The target is a SAV-6107-like HEPN domain-containing protein from Corynebacterium: MGDVISATTRFERVGGKRAQFFSKAHILLEQAHTYRGEGDLLLALEMSYQSALRTAGAVVAGSDVAARKRKPKSAWDQLQLVGDEAAEWAAELSQFSTIRSRASSGLDITLSAADLDRFMARVALFLEEAQHGFSPSVDAA

The starting binder was a nanobody: QLQLVESGGGLVQAGGSMRLSCAASRNDDIVTIGWHRQAPGKQRELVAKIFIGIPTYADSVKGRFTISRDNTKNTVYLQMNSLKVEDTAVYYCAAQLVTGRNSYWGQGTQVTVSS

Structure prediction before any mutation:
């Protein structure tokens, strides 16, 4: 029942990257709350979105998707490959690419403080669920 | 617990218009709310939804249907214009809370488009 040196080393390195991504995700979400409290809704939105990207990166880093030779460029497309729960989150949160792009370009900043609070709550839930692990995808017939 | 009540369905001639309403028992913690439909013998399909402030439409209804949300009345509307016979279905309001991934569903309202 001994560890295989290669497998053990791989799991330790993957766990290290996963932990680093989660640590960054938490810091970014804390920064988002700080900006929200200061009334800087655009920075709070950006920090929240960056937290979600790091969370997705953590999930991918802990999965067999990270070892693939060919994988999508988008973090959300990579997350979709991890499993059913991850794919649901990817489908939901990728919608914010449009909001973030419009907000950063100054074209449409009609996102209310209430909408931002809803988004930040969804990112916090995503981070919490991701830290408890996603199950591998199981196709339902 | 979230309650959703649809209204506004009925019979309409092809080319006509109809507005559906969905009254929600609360609004402040709804992250997604919108409309699905199910025609006889078909699977339920998304028609339109608002995810936070972002509306999304099925290709089959783009340019004809408009979803809107009135936060002061806890109500979501689906304005349906240029109706076609193939729009005939039971229309369901559905919502998702910020705290989870479960969907809450209304009982549905029948829309019938006659030629």
């Amino acid at each position: 029942m001994g560890d295989v040196i290669s497998a053990t080393t791989r799991f330790e390195r993957v766990g290290g990257k996963r932990a680093q991504f989660f640590s960054k995700a938490h810091i970014l979400l804390e920064q988002a709350h700080t900006y929200r409290g200061e009334g800087d809704l655009l920075l709070a939105l950006e920090m929240s979105y960056q937290s979600a990207l790091r969370t997705a990166g953590a999930v991918v880093a802990g999965s067999d998707v990270a070892a693939r030779k060919r994988k999508p460029k988008s973090a959300w497309d990579q997350l979709q490959l991890v499993g059913d729960e991850a794919a649901e989150w990817a489908a939901e949160l990728s919608q914010f690419s449009t909001i973030r792009s419009r907000a950063s370009s100054g074209l449409d900043i009609t996102l209310s403080a209430a909408d931002l609070d809803r988004f930040m709550a969804r990112v916090a839930l995503f981070l919490e669920e991701a830290q408890h692990g996603f199950s591998p995808s199981v196709d339902a017939a | 617990q979230l309650q959703l009540v649809e209204s506004g369905g009925g019979l309409v001639q092809a080319g006509g218009s109809m507005r559906l309403s969905c009254a929600a028992s609360r609004n402040d913690d709804i992250v997604t709310i919108g409309w699905h439909r199910q025609a006889p013998g078909k699977q339920r399909e998304l028609v339109a939804k608002i995810f936070i402030g972002i509306p999304t439409y099925a290709d089959s209804v783009k340019g004809r249907f408009t979803i809107s949300r009135d936060n002061t009345k806890n109500t979501v509307y689906l304005q349906m214009n240029s109706l076609k016979v193939e729009d005939t279905a039971v229309y369901y309001c559905a919502a998702q809370l910020v705290t989870g991934r479960n969907s809450y569903w209304g009982q549905g309202t029948q829309v019938t488009v006659s030629s």

Residues are numbered sequentially along each chain, not by an antibody scheme. The structures and binding effects below are presumably sensible estimates from structure prediction, and none was measured.

The site was mostly helical. In the starting model, the binder's CDR1 lay against target R118 and R122, while CDR2 covered a largely hydrophobic patch around F96, I99 and F119. CDR3 reached from target R122 to an acidic cluster of E85, E88 and E129, near the target's C-terminal tail.

## Variant 1: V31E + R101W

V31E + R101W was predicted to be strongly deleterious relative to the start. Binder V31 had rested against target R122, and R101 had formed salt bridges with the acidic cluster while touching W89. The variant could not be placed reliably. Losing the positive charge is a plausible cause, but the two changes were not separated.

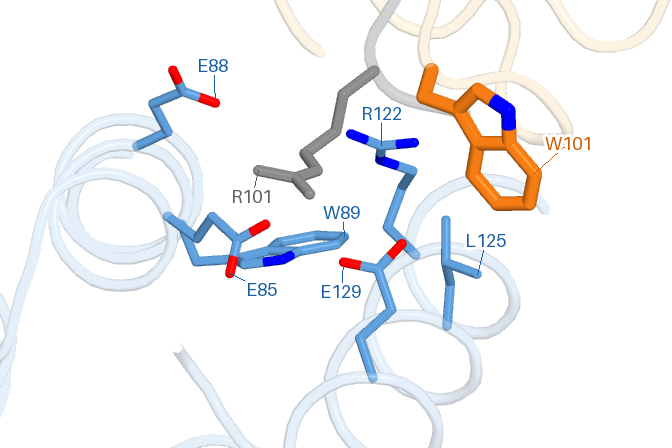
R101W overlaid on the earlier pose near target E85, E88, W89 and E129, with the old side chain gray, the new one orange and target residues blue. Each close-up shows one of several predicted models, with close polar atoms joined by dashes; the text counts only contacts that most of the models share.

## Variant 2: F51L + G100F

The prediction for F51L + G100F was deleterious. Binder F51 had lain against target E92, Q95 and F96, and the G100 backbone had hydrogen-bonded to target R122. With no dependable pose, reduced packing at 51 and crowding at 100 both remain possible.

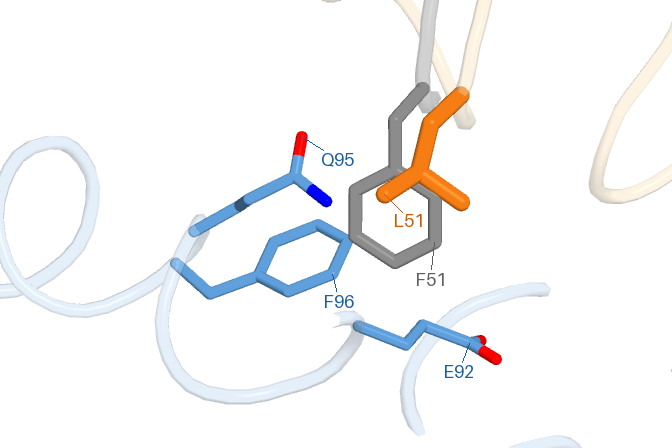
F51L beside target E92, Q95 and F96.

## Variant 3: R101Y

R101Y alone was predicted to be deleterious. Its placement was too uncertain to assign contacts, but an uncharged tyrosine presumably could not replace arginine's salt bridges to the target's glutamates.

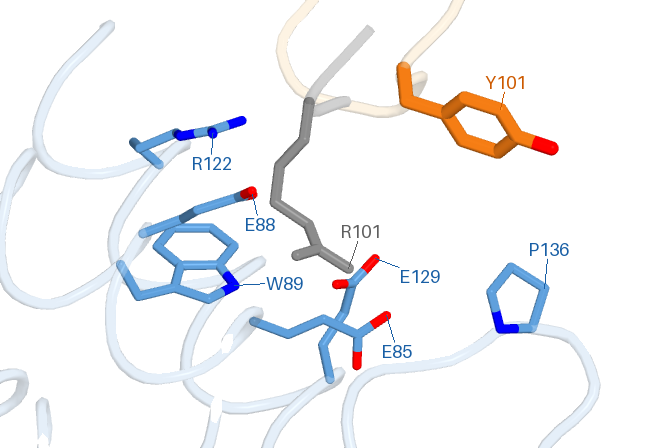
R101Y near target E85, E88, W89 and E129.

## Variant 4: I52Q

I52Q came out as strongly deleterious in the prediction. The isoleucine had nestled among target F96, D115, R118 and F119. No trustworthy pose emerged, though a polar amide would probably be costly to bury beside those aromatic rings.

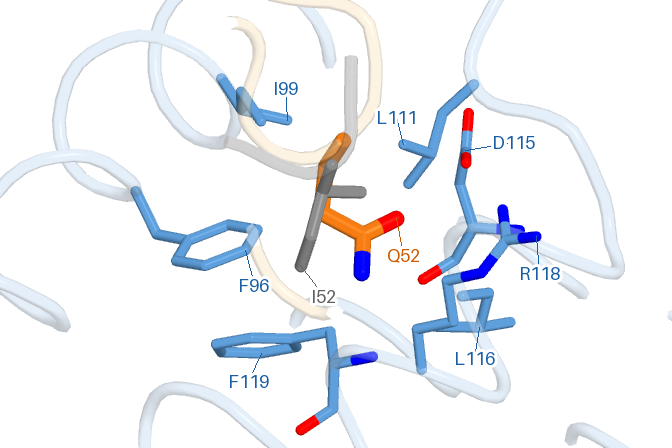
I52Q overlaid on the earlier pose, among target F96, D115, R118 and F119.

## Variant 5: D28S

D28S was predicted to be beneficial and replaced the start as the best design so far. The aspartate had only grazed target R118, whereas serine formed a backbone hydrogen bond to it. That bond does not require a serine side chain, so the benefit may have come indirectly, through how the loop settled.

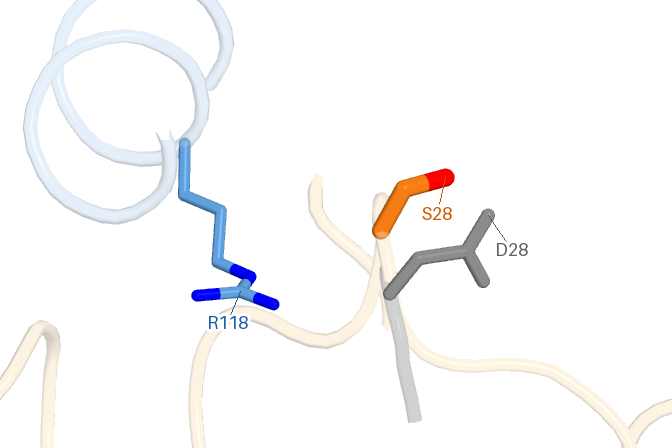
D28S beside target R118.

## Variant 6: G100S

Adding G100S had a strongly beneficial predicted effect, and it was carried forward with D28S. Position 100 kept its backbone hydrogen bond to target R122, and binder Q96 gained a hydrogen bond to the same arginine. Serine is less flexible than glycine yet still small, so it may have steadied CDR3 without crowding it.

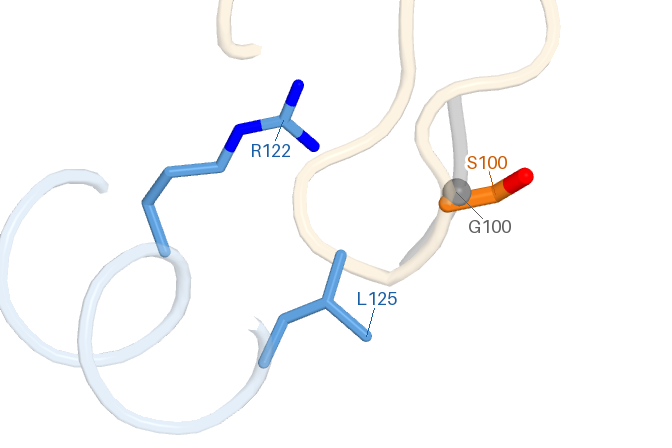
G100S near target R122 and L125.

## Variant 7: S28D + S100R

Against the best design so far, S28D + S100R was predicted to be strongly deleterious. Both positions kept their backbone bonds, to target R118 and R122 respectively, but binder Q96 lost its bond to R122. A long, positive side chain may be unwelcome beside that arginine, although reversing D28S could also have contributed.

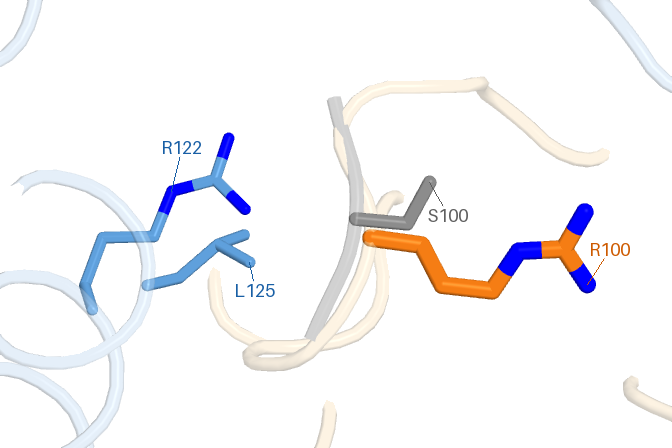
S100R near target R122 and L125.

## Variant 8: N102F

A deleterious effect was predicted for N102F. The asparagine had touched target V138 and hydrogen-bonded to its backbone, while phenylalanine leaned on D139 instead. A rigid, nonpolar ring may be a poor match for this acidic spot on the tail.

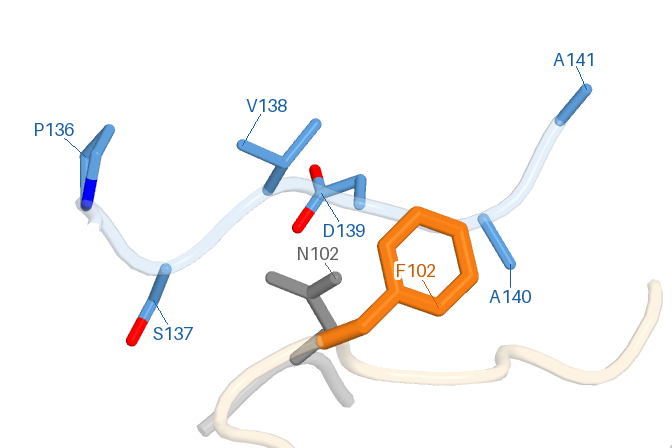
N102F along target residues P136 to A141.

## Variant 9: R101Y

R101Y, now on top of D28S + G100S, was predicted to be strongly deleterious. Here the arginine had formed salt bridges with target E88 and E129, bonded to the S135 backbone, and touched E85, W89 and S137. Tyrosine retained only the W89 contact, and the bond from binder Q96 to target R122 also disappeared. Aromatic packing apparently could not replace the polar network.

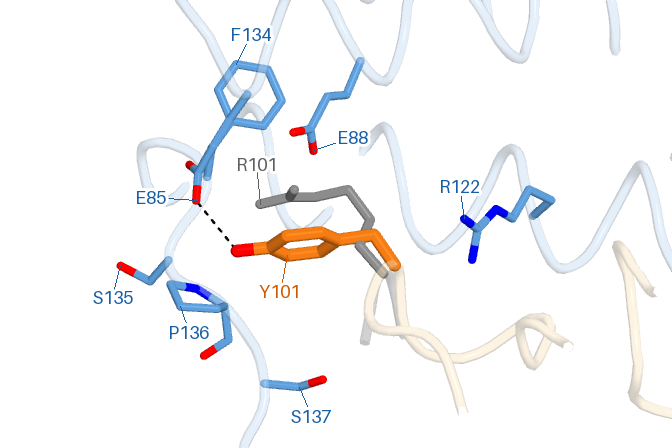
R101Y near target E85, E88, S135 and S137.

## Variant 10: L97I

L97I was neutral in the prediction and was not kept. The backbone bond to target R122 persisted, and binder V98 gained one too, without evident benefit. Position 97 engaged the target through its main chain, which may explain why either isomer served.

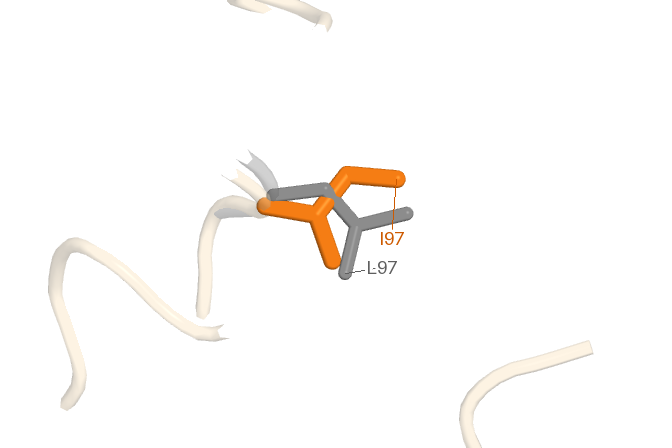
L97I, with no target residue close enough to be drawn.

## Variant 11: V31L + S100M

Together, V31L + S100M were predicted to be strongly deleterious. Leucine still touched target R122, and methionine preserved the backbone bond to it. Binder V98 gained a backbone bond to R122, while Q96 lost its hydrogen bond there. Extra bulk around this arginine may have disturbed the fit, but neither change can be singled out.

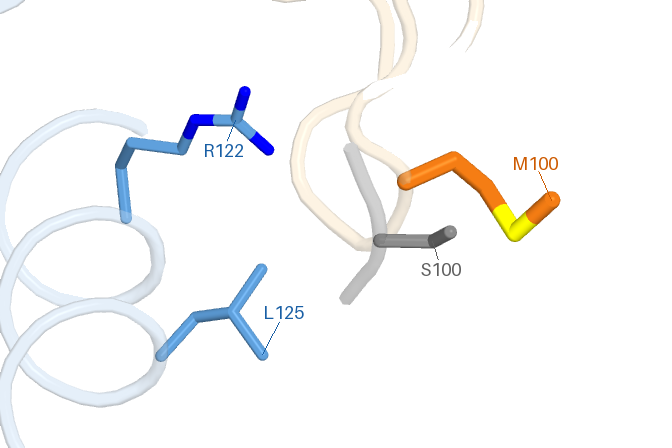
S100M beside target R122 and L125.

## Variant 12: R101H

For R101H, the predicted effect was strongly deleterious. Histidine touched target W89 and hydrogen-bonded to E129, but the salt bridges and the bond to the S135 backbone were gone. Shorter and mostly uncharged, it probably lacked both the reach and the charge that suit this cluster.

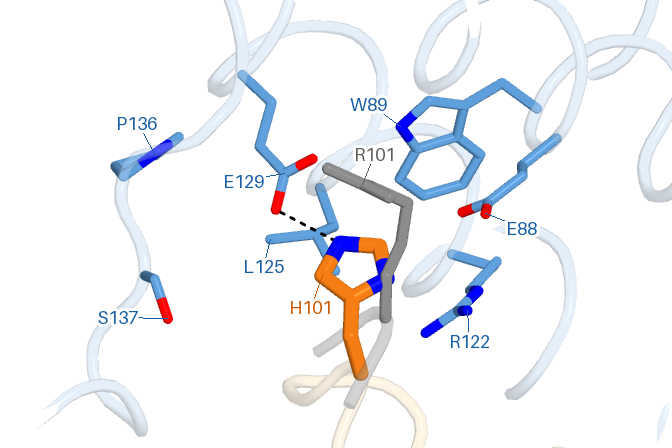
R101H among target E88, W89, E129 and S137.

## Variant 13: G53F + S103Y

G53F + S103Y was predicted to be beneficial, and both changes joined the best design so far. Glycine had scarcely reached target D115, whereas phenylalanine lay against F96, I99 and D115. Binder position 103 kept its backbone-to-backbone hydrogen bond with target A140 and added one with V138. Fuller coverage of the hydrophobic patch, closer pairing with the tail, or both could account for the gain.

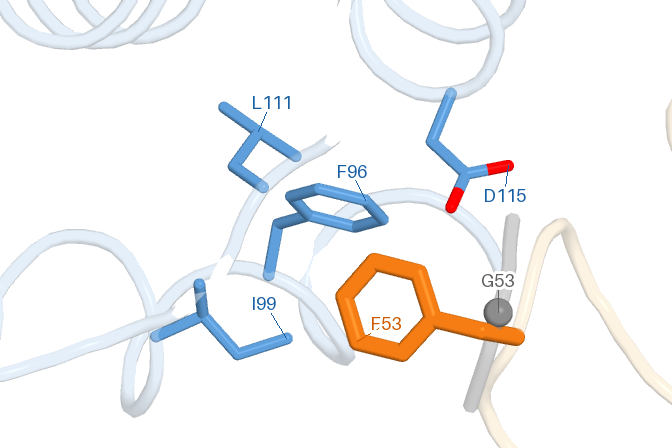
G53F near target F96, I99, L111 and D115.

## Variant 14: N102M

N102M had a neutral predicted effect, so asparagine stayed. Methionine gave up the contacts with target V138 and touched A140 instead. The asparagine's hydrogen bond therefore seemed dispensable here, and a flexible chain may fit the tail more easily than the ring in variant 8.

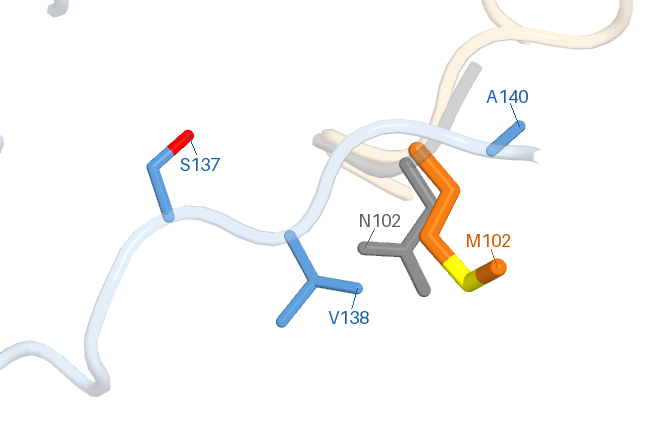
N102M beside target S137, V138 and A140.

## Variant 15: F53V

F53V was predicted to be neutral and was not adopted. Valine stayed against target D115 but traded F96 and I99 for L111. One hydrophobic contact may have compensated for the others, suggesting that the position did not need a ring.

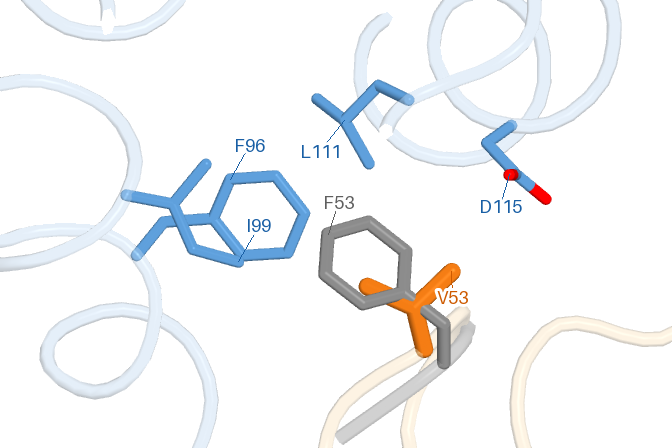
F53V near target F96, I99, L111 and D115.

## The best design and what the target favors

The best design overall carried D28S + G53F + G100S + S103Y. This set was predicted to be strongly beneficial relative to the start, and its interface was modelled with confidence.

Its sequence was: QLQLVESGGGLVQAGGSMRLSCAASRNSDIVTIGWHRQAPGKQRELVAKIFIFIPTYADSVKGRFTISRDNTKNTVYLQMNSLKVEDTAVYYCAAQLVTSRNYYWGQGTQVTVSS

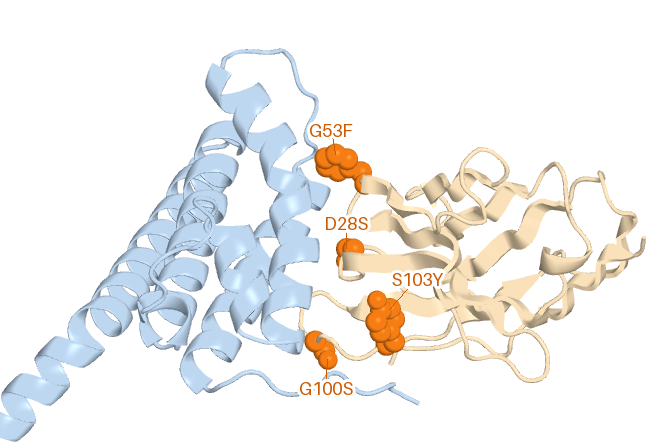
The whole final complex, with the target pale blue, the binder pale orange and the side chains that differ from the start as orange spheres.

The predictions favor a binder that holds the target's R118 and R122 largely through its backbone. Binder positions 27, 28 and 30 bonded to R118 this way, and 97 and 100 to R122, assisted by Q96. Serine is favored at 28 and 100. Every variant with a bulky residue at 100 or a replacement for V31 was predicted to be deleterious, though each carried a second change.

On the hydrophobic patch, the predictions favor nonpolar side chains across binder positions 51 to 54. Isoleucine was much preferred to glutamine at 52, either phenylalanine or valine served at 53, and I54 was never varied. Along the target's tail, the best design used backbone pairing from 103, while 102 accepted asparagine or methionine and disfavored phenylalanine.

At the acidic cluster, the predictions consistently favor arginine at binder position 101, probably for its length and charge. The main changes to avoid are aromatic replacements there, a polar residue at 52 and, less certainly, added bulk beside target R122.